# Mutating an antibody Fv against a multi-ubiquitin domain-containing protein

The target was a multi-ubiquitin domain-containing protein from Pseudomonadota, possibly a single domain of it.

Target sequence: MTNAAQHATKIVLNLDEIEVHQEKLTYAQLVHLAYPQDPPADTSDFIYTITITYPDGESLSLARGDKPVPVKEGMVCHVRKTGRS

Starting Fv: VH: EVQLQESGPSLVKPSQTLSLTCSVTGDSVDESLWSWIRKFPGNKLEYMGYIIKSGTAYYHPSLKSRISITRDTSKNQYYLQLNSVTTEDTATYYCARIALPYWGQGTSVTVSS VL: DIVLTQSPATLSVTPGDSVSLSCRASQSIDDILHWYQQKSHESPRLLIKYASERLSGIPSRFSGSGSGTDFTLSINSVETEDFGMYFCQQTFSARTTFGGGTKLEIK

Here is the predicted structure of the unmutated complex.
Amino acid sequence: MTNAAQHATKIVLNLDEIEVHQEKLTYAQLVHLAYPQDPPADTSDFIYTITITYPDGESLSLARGDKPVPVKEGMVCHVRKTGRS
Amino acid sequence: EVQLQESGPSLVKPSQTLSLTCSVTGDSVDESLWSWIRKFPGNKLEYMGYIIKSGTAYYHPSLKSRISITRDTSKNQYYLQLNSVTTEDTATYYCARIALPYWGQGTSVTVSS
Amino acid sequence: DIVLTQSPATLSVTPGDSVSLSCRASQSIDDILHWYQQKSHESPRLLIKYASERLSGIPSRFSGSGSGTDFTLSINSVETEDFGMYFCQQTFSARTTFGGGTKLEIK
């Protein structure tokens, strides 16, 4: 069994605390974490807006096709359905 | 059913350290993300900082030089220390869980000679 | 920091009235704005997340709207239990901030 403290990172997603094991997260991975019942985001009709705020103050947006973002403990992610194509 | 309760002194003299305790039930302090928030006279709310699962704390820049947030997992408690207080630190202090926020009842602290 | 300006500062109403509370952000925050209620001698209670998503257990007379910079909390047919302070909060940026509040009081 892996050491959870070394491999699991606690983040805030849509006002819920979740654990992730990745060192980086893609747009599609974040959408799946937020909406596990939705189809894969890279091929979805839905438009998702992703905003990320790191504990030390930096914020960024993440769109389909952007580079994966680094995971840091306590980062705050908002993944919202904002449209449909 | 997460419950949080603040405790500590209601009166602190200027230049002293304010020390508050948050007692948590229904969740573990080392498994969630916990914050301190204060409400000034006049109803202005200020987010002071938080402690993450690893035990690292993050603070509002205006407080960073005099604030400390720590925890004790054996007591299931986390703490606020605010050094060098002035009358401007008079407020009601709340502990709160960050996600799906649960708030304590608040504890009123007056800084006065 | 992102400034949230709430208006009016005070609303005096009779139970049964319908009211709207305003929160305006100093820059666009998308829909990442949340509404709290705080009654006298109680802790704040989250009512609405993401501008319009009412939390489970919150009465349907509460609704929220807005995006970008202008946000509204509406209360249809105010009940006596609704009197108290209402705050907006943005979590769009790392330094979360709150509005100055609107006091809803009985006439």

The site lay largely on strands, including target Lys10, Val12, Glu17, Glu19, Thr51, Thr53, Val76, His78 and Arg80, with loop residues such as Asn14, Leu15, Pro55 and Glu73. Numbering is sequential along each chain; binder residues are marked VH or VL.

All structures and binding outcomes here were computed, not measured. Each variant was compared with its parent, the best design up to that point.

## VH Glu31Tyr

Predicted binding by VH Glu31Tyr resembled that of the parent. In CDR-H1, tyrosine kept the backbone hydrogen bond to target Lys10, packed against Lys10 and Glu19, and removed a negative charge near Glu19. These apparent gains brought no advantage, and glutamate stayed.

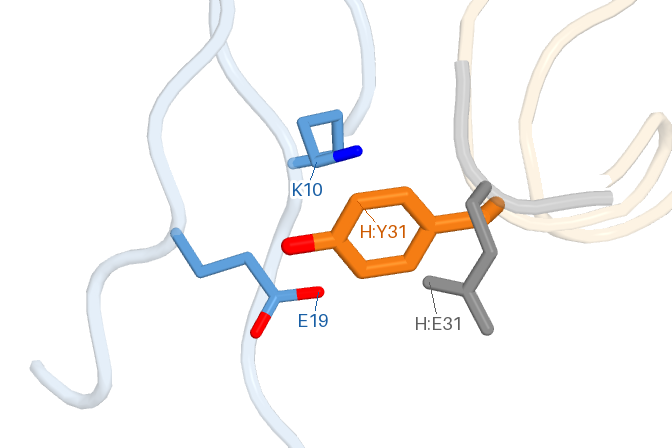
VH Glu31Tyr beside target Lys10 and Glu19, with the old side chain gray, the new one orange and target residues blue. The close-ups each come from a single predicted structure, whose polar contacts are dashed; some don't hold up in repeat predictions, and the text doesn't count them.

## VL Asp30Leu

With VL Asp30Leu, predicted binding was essentially untouched. Both side chains at this CDR-L1 position only grazed target Thr49 and Thr51, probably too lightly for their chemistry to matter. Aspartate was retained.

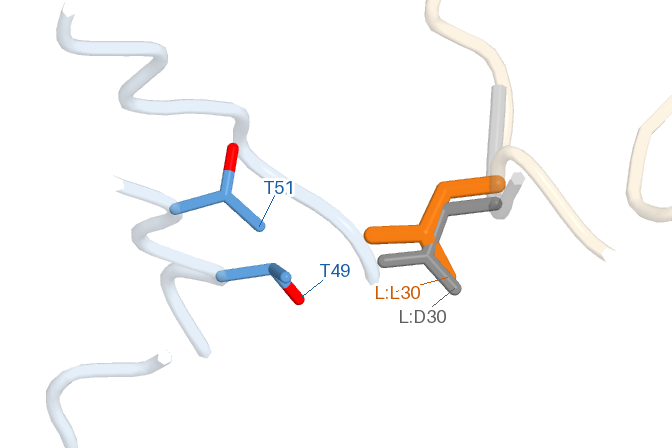
VL Asp30Leu with target Thr49 and Thr51.

## VH Glu31Asp/Leu33Pro

VH Glu31Asp/Leu33Pro was predicted to be a far weaker binder than the parent and was dropped. No reliable bound structure emerged. In the parent, VH Leu33 packed against target Lys10 and Glu17 and made a backbone hydrogen bond to Glu17. Proline lacks an amide hydrogen and may have disrupted this arrangement, though neither mutation was tested alone.

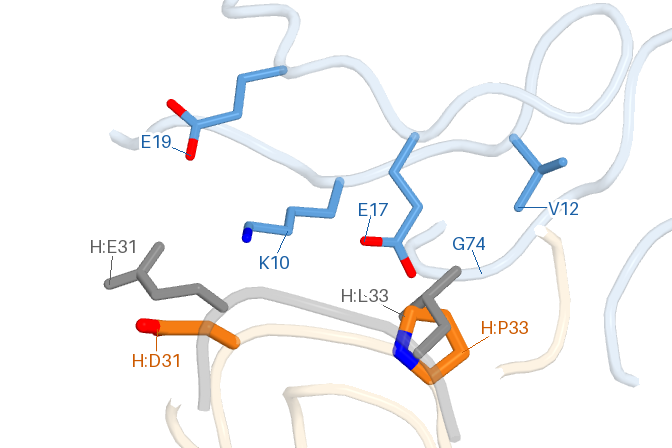
VH Glu31Asp/Leu33Pro with target Lys10, Val12, Glu17, Glu19 and Gly74.

## VL Phe92Lys

The affinity of VL Phe92Lys was estimated to be higher than the parent's. In CDR-L3, phenylalanine had packed against target Thr51 and made a backbone hydrogen bond to Thr53; lysine only brushed both. Elsewhere, VL Tyr50 gained a hydrogen bond to target Asn14. The rigid ring may have suited this polar surface poorly, but the local contacts did not explain the gain. This variant became the parent.

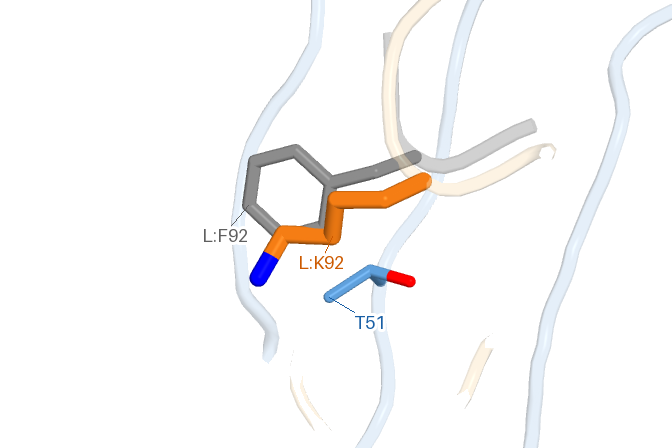
VL Phe92Lys with target Thr51.

## VH Glu31Ser

When VH Glu31Ser was applied, predicted binding went down. The backbone hydrogen bond to target Lys10 survived, so the contacts offered no clear cause. Since tyrosine had been tolerated, a larger side chain may be useful here. Glutamate stayed.

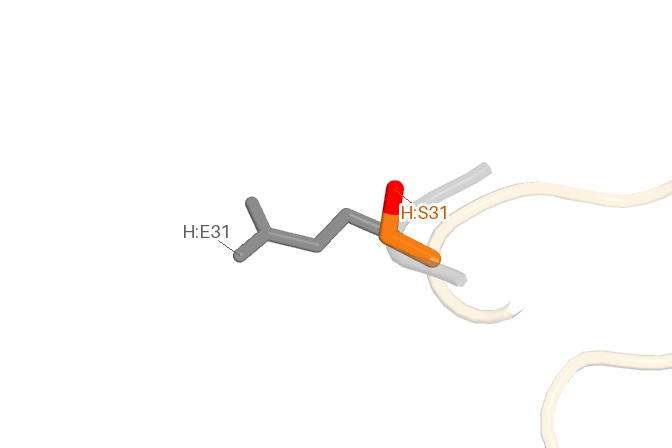
VH Glu31Ser, with no target residue close enough to be drawn.

## VL Tyr50Glu

For VL Tyr50Glu, the modelled strength of binding shrank sharply. This CDR-L2 tyrosine had packed against target Asn14, Leu15, His78 and Arg80, hydrogen bonding to Asn14 and His78. Glutamate scarcely reached the first three, and the salt bridge from VL Glu53 to target Arg80 disappeared. A charge complementary to Arg80 apparently could not replace the broad ring, which was kept.

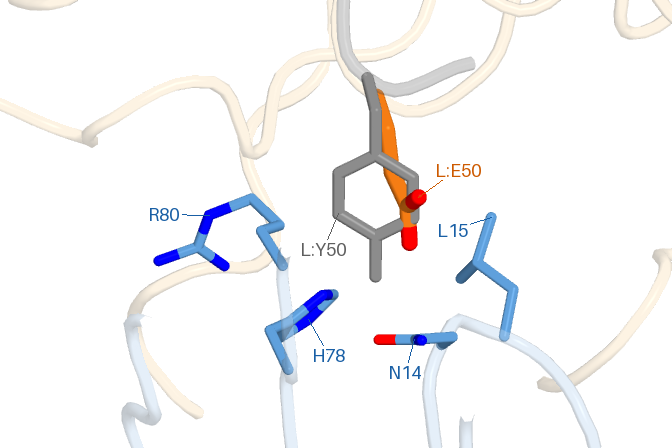
VL Tyr50Glu with target Asn14, Leu15, His78 and Arg80.

## VH Ile98Phe

Predicted binding by VH Ile98Phe far surpassed that of the parent. In CDR-H3, isoleucine had made only glancing contact with target Val12 and Glu17, whereas phenylalanine packed against Val12 and Val76. The ring probably filled an underused hydrophobic space.

VH Ala99 also gained packing against target Val12, and VL Lys92 against Thr51, while VL Tyr50 lost its hydrogen bond to Asn14. The mutation was carried forward.

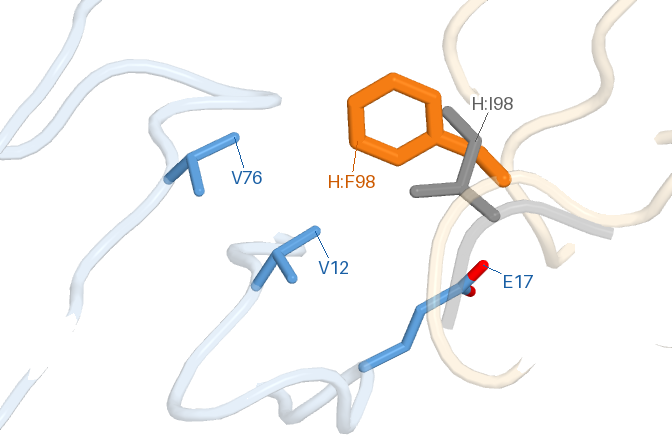
VH Ile98Phe with target Val12, Glu17 and Val76.

## VH Leu33Phe

VH Leu33Phe left expected binding about where it was. Phenylalanine preserved leucine's packing against target Lys10 and Glu17 and its backbone hydrogen bond, and also reached Val12, Glu73 and Gly74. The wider contact brought no evident benefit, so leucine remained.

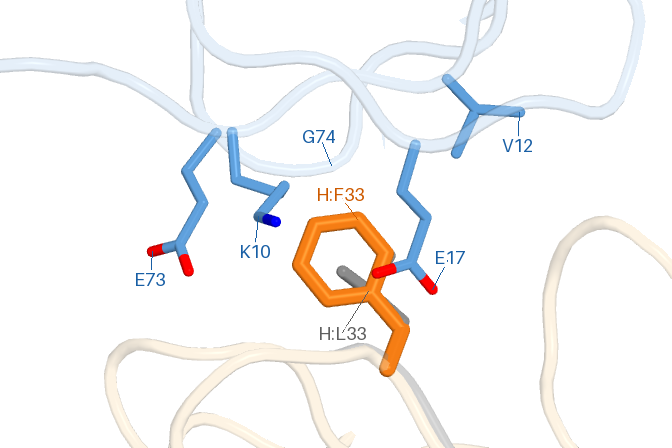
VH Leu33Phe with target Lys10, Val12, Glu17, Glu73 and Gly74.

## VL Asp31Glu

VL Asp31Glu was modelled as about as effective a binder as the parent. Both acids at this CDR-L1 position packed against target Arg80 and formed a salt bridge with it, suggesting that either length could serve. Aspartate stayed.

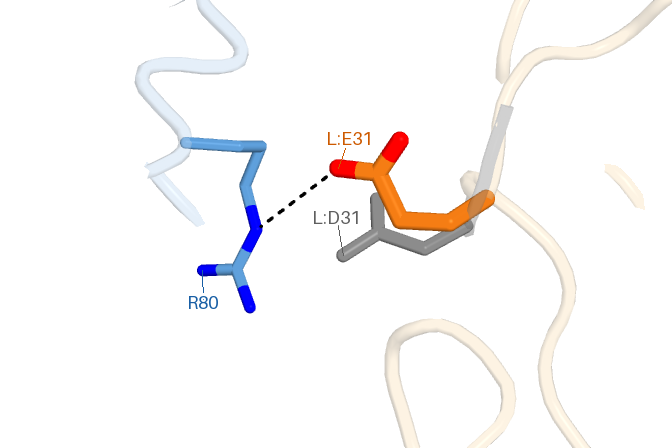
VL Asp31Glu with target Arg80.

## VH Ile52Thr

The estimated affinity of VH Ile52Thr was close to the parent's. In CDR-H2, threonine kept the packing against target Glu73 and added a hydrogen bond to it, while VL Asp31 lost its packing against Arg80. The new bond may merely have replaced one to water. The mutation was not adopted.

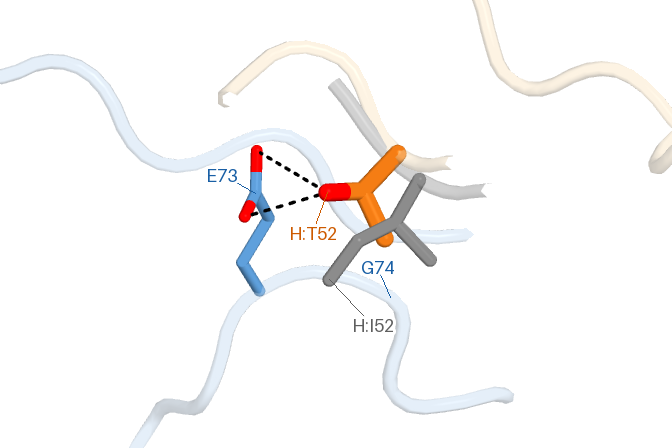
VH Ile52Thr with target Glu73 and Gly74.

## VH Tyr58Val

On introducing VH Tyr58Val, computed binding fell. Both residues at this CDR-H2 position packed against target Pro55. Aromatic rings stack well on proline, and the smaller valine probably covered it less effectively. Tyrosine was retained.

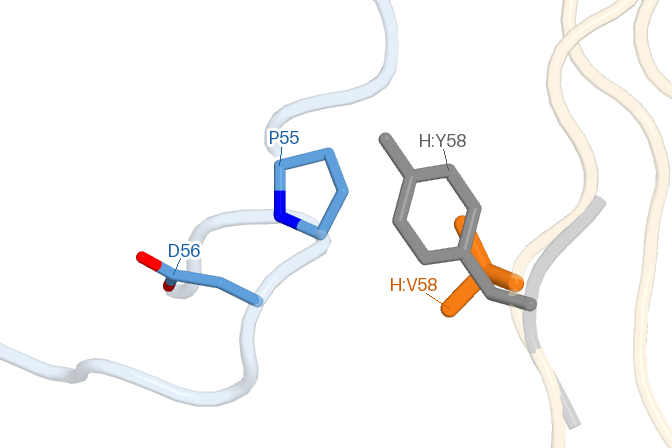
VH Tyr58Val with target Pro55 and Asp56.

## VH Tyr50Phe/VL Thr96Trp

For VH Tyr50Phe/VL Thr96Trp, the predicted strength of binding grew. VH position 50, in CDR-H2, went from skimming target Pro55 to packing against it. In CDR-L3, threonine had made no persistent contact, whereas tryptophan reached target Val76. VL Ala94 also gained packing against target Thr53.

Better coverage of nonpolar surface was a plausible cause, though the credit could not be divided between the mutations. Both entered the parent.

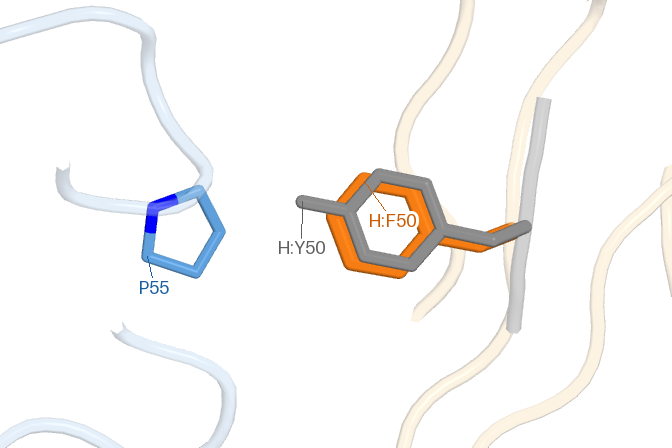
VH Tyr50Phe with target Pro55.

## VL Tyr50Asn/Ala94Asn

Predicted binding by VL Tyr50Asn/Ala94Asn trailed that of the parent. VL Asn50 still hydrogen bonded to target His78 but lost all the ring's packing. VL Asn94, in CDR-L3, stayed against target Gly57 and exchanged packing on Thr53 for a hydrogen bond to the Pro55 backbone.

VL Lys49 gained polar links to target Asn14 and Asp16, and VL Lys92 to Thr53. However, those from VH Ser54 to Glu73, VL Glu53 to Arg80 and VL Thr91 to His78 were lost. The missing ring was a likely contributor, though not isolated here. The pair was discarded.

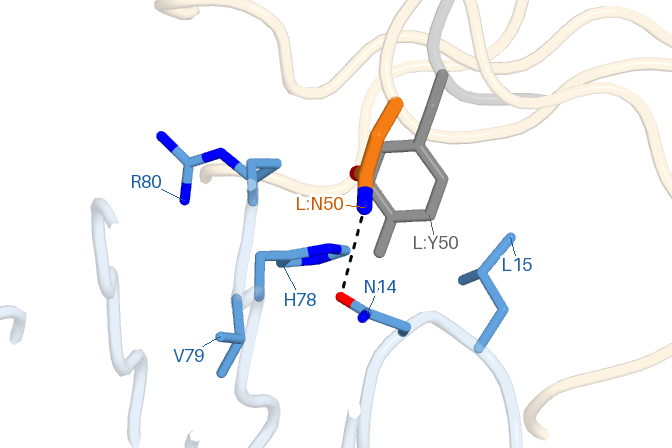
VL Tyr50Asn with target Asn14, Leu15, His78, Val79 and Arg80.

## VL Lys92Leu

With VL Lys92Leu, expected binding was little changed. Leucine packed against target Thr51, as lysine did, and restored the backbone hydrogen bond to Thr53, while VL Ala94 lost its packing there. Positive charge therefore seemed unnecessary, and the earlier gain may have come from removing phenylalanine. Lysine stayed.

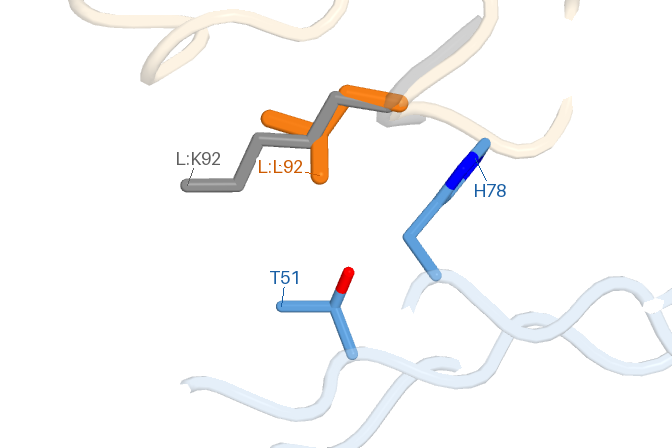
VL Lys92Leu with target Thr51 and His78.

## VH Ser32Tyr/VL Tyr50Lys

VH Ser32Tyr/VL Tyr50Lys was computed to be a weaker binder than the parent. In CDR-H1, serine's hydrogen bond to target Glu17 gave way to packing against Lys10. VL Lys50 packed only against target Asn14, and its charge may have been unwelcome near Arg80.

New VH contacts with target Asp16, Glu17 and Glu73 came alongside losses that again included the VL Glu53 salt bridge and the VH Ser54 side-chain hydrogen bond. Either mutation could have been responsible, and neither was kept.

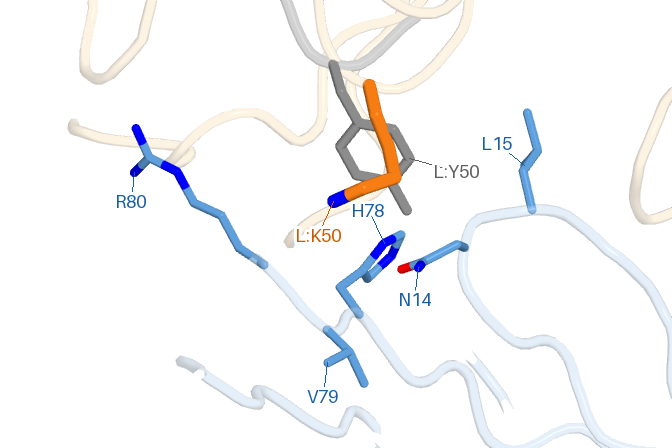
VL Tyr50Lys with target Asn14, Leu15, His78, Val79 and Arg80.

## VL Lys49Phe

The affinity of VL Lys49Phe was estimated to be near the parent's. Both residues at this framework position packed against target Leu15, for which lysine's aliphatic stem apparently sufficed. The parent was unchanged.

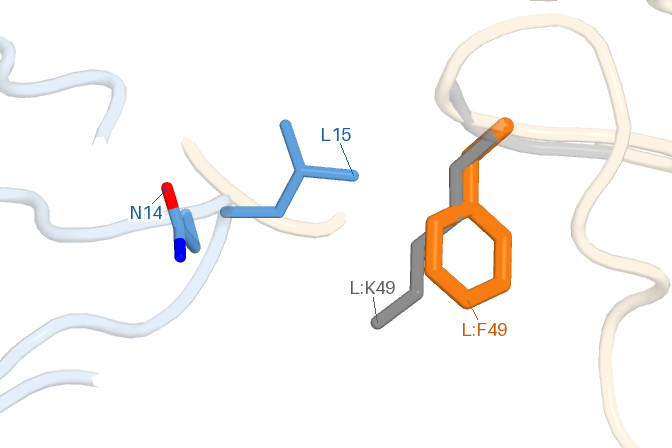
VL Lys49Phe with target Asn14 and Leu15.

## VH Lys53Pro

When VH Lys53Pro was applied, predicted binding stayed roughly flat. In CDR-H2, proline packed against target Lys10 and Glu73 but gave up the salt bridge to Glu19 and the backbone hydrogen bond to Glu73. VH Leu33 and Ala99 also lost some packing. VH Glu31 no longer lay near target Glu19, perhaps offsetting these losses. Lysine was retained.

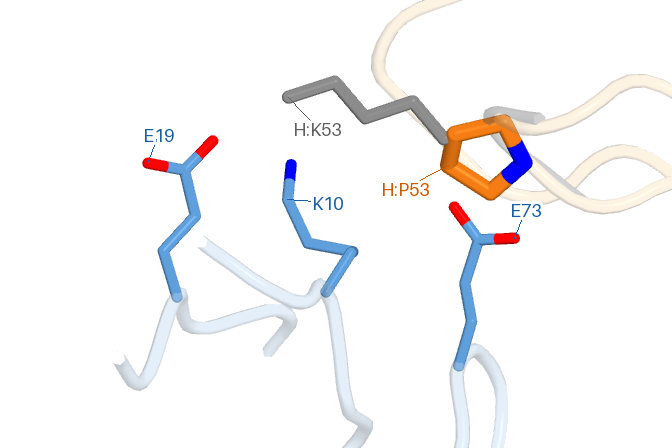
VH Lys53Pro with target Lys10, Glu19 and Glu73.

## VL Ala94Thr

For VL Ala94Thr, the modelled strength of binding persisted. Threonine packed against target Gly57 but no longer against Thr53, suggesting that the latter contact mattered little. Alanine stayed.

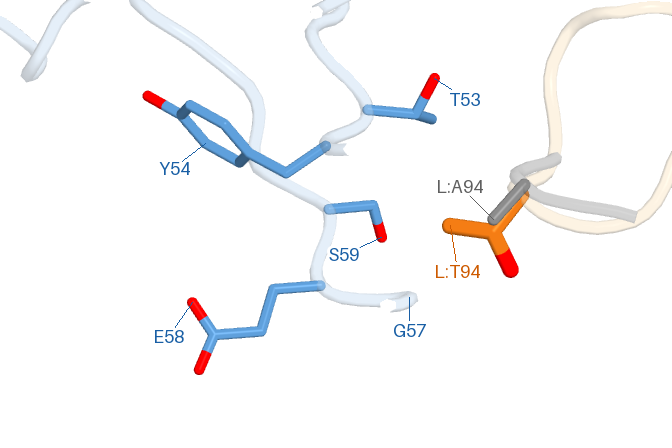
VL Ala94Thr with target Thr53, Tyr54, Gly57, Glu58 and Ser59.

## The final design

The best design combined VH Tyr50Phe/Ile98Phe with VL Phe92Lys/Thr96Trp. It was predicted to bind far better than the starting Fv, with a confidently modelled interface.

Final Fv: VH: EVQLQESGPSLVKPSQTLSLTCSVTGDSVDESLWSWIRKFPGNKLEYMGFIIKSGTAYYHPSLKSRISITRDTSKNQYYLQLNSVTTEDTATYYCARFALPYWGQGTSVTVSS VL: DIVLTQSPATLSVTPGDSVSLSCRASQSIDDILHWYQQKSHESPRLLIKYASERLSGIPSRFSGSGSGTDFTLSINSVETEDFGMYFCQQTKSARWTFGGGTKLEIK

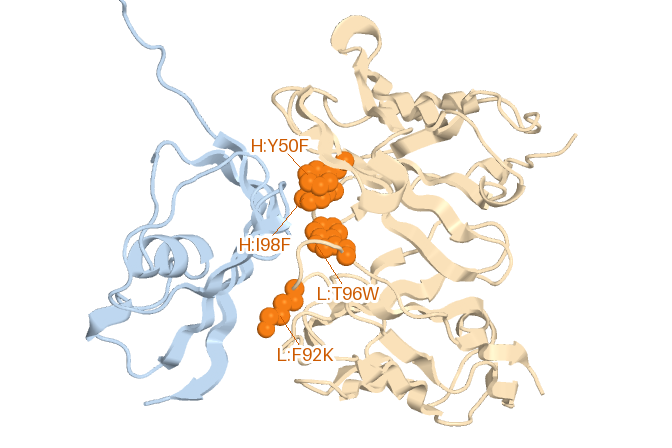
The final complex, with the target pale blue, the binder pale orange and side chains that differ from the start as orange spheres.

## What the target wants from a binder

The predictions favored aromatic side chains over the target's nonpolar patches. The clearest case was VH Phe98 on target Val12 and Val76, followed by the pair of VH Phe50 on Pro55 and VL Trp96 on Val76. They also favored keeping VH Tyr58 against target Pro55, and VL Tyr50 across Asn14, Leu15, His78 and Arg80. At VL position 92, lysine was preferred to phenylalanine, and leucine did about as well as lysine.

Polar contacts surrounded this packing, although their individual worth was largely untested. VL Asp31 and Glu53 paired with target Arg80, VH Ser32 with Glu17 and VH Ser54 with Glu73. The backbones of VH Glu31, Leu33 and Leu100 and VL Thr91 bonded to target Lys10, Glu17, Leu15 and His78, respectively.

The predictions argued against replacing VL Tyr50 with charged or small polar residues, shrinking VH Tyr58 to valine or VH Glu31 to serine, and combining VH Asp31 with Pro33. Extra contacts from VH positions 31, 33 and 52 brought no clear gain in predicted binding.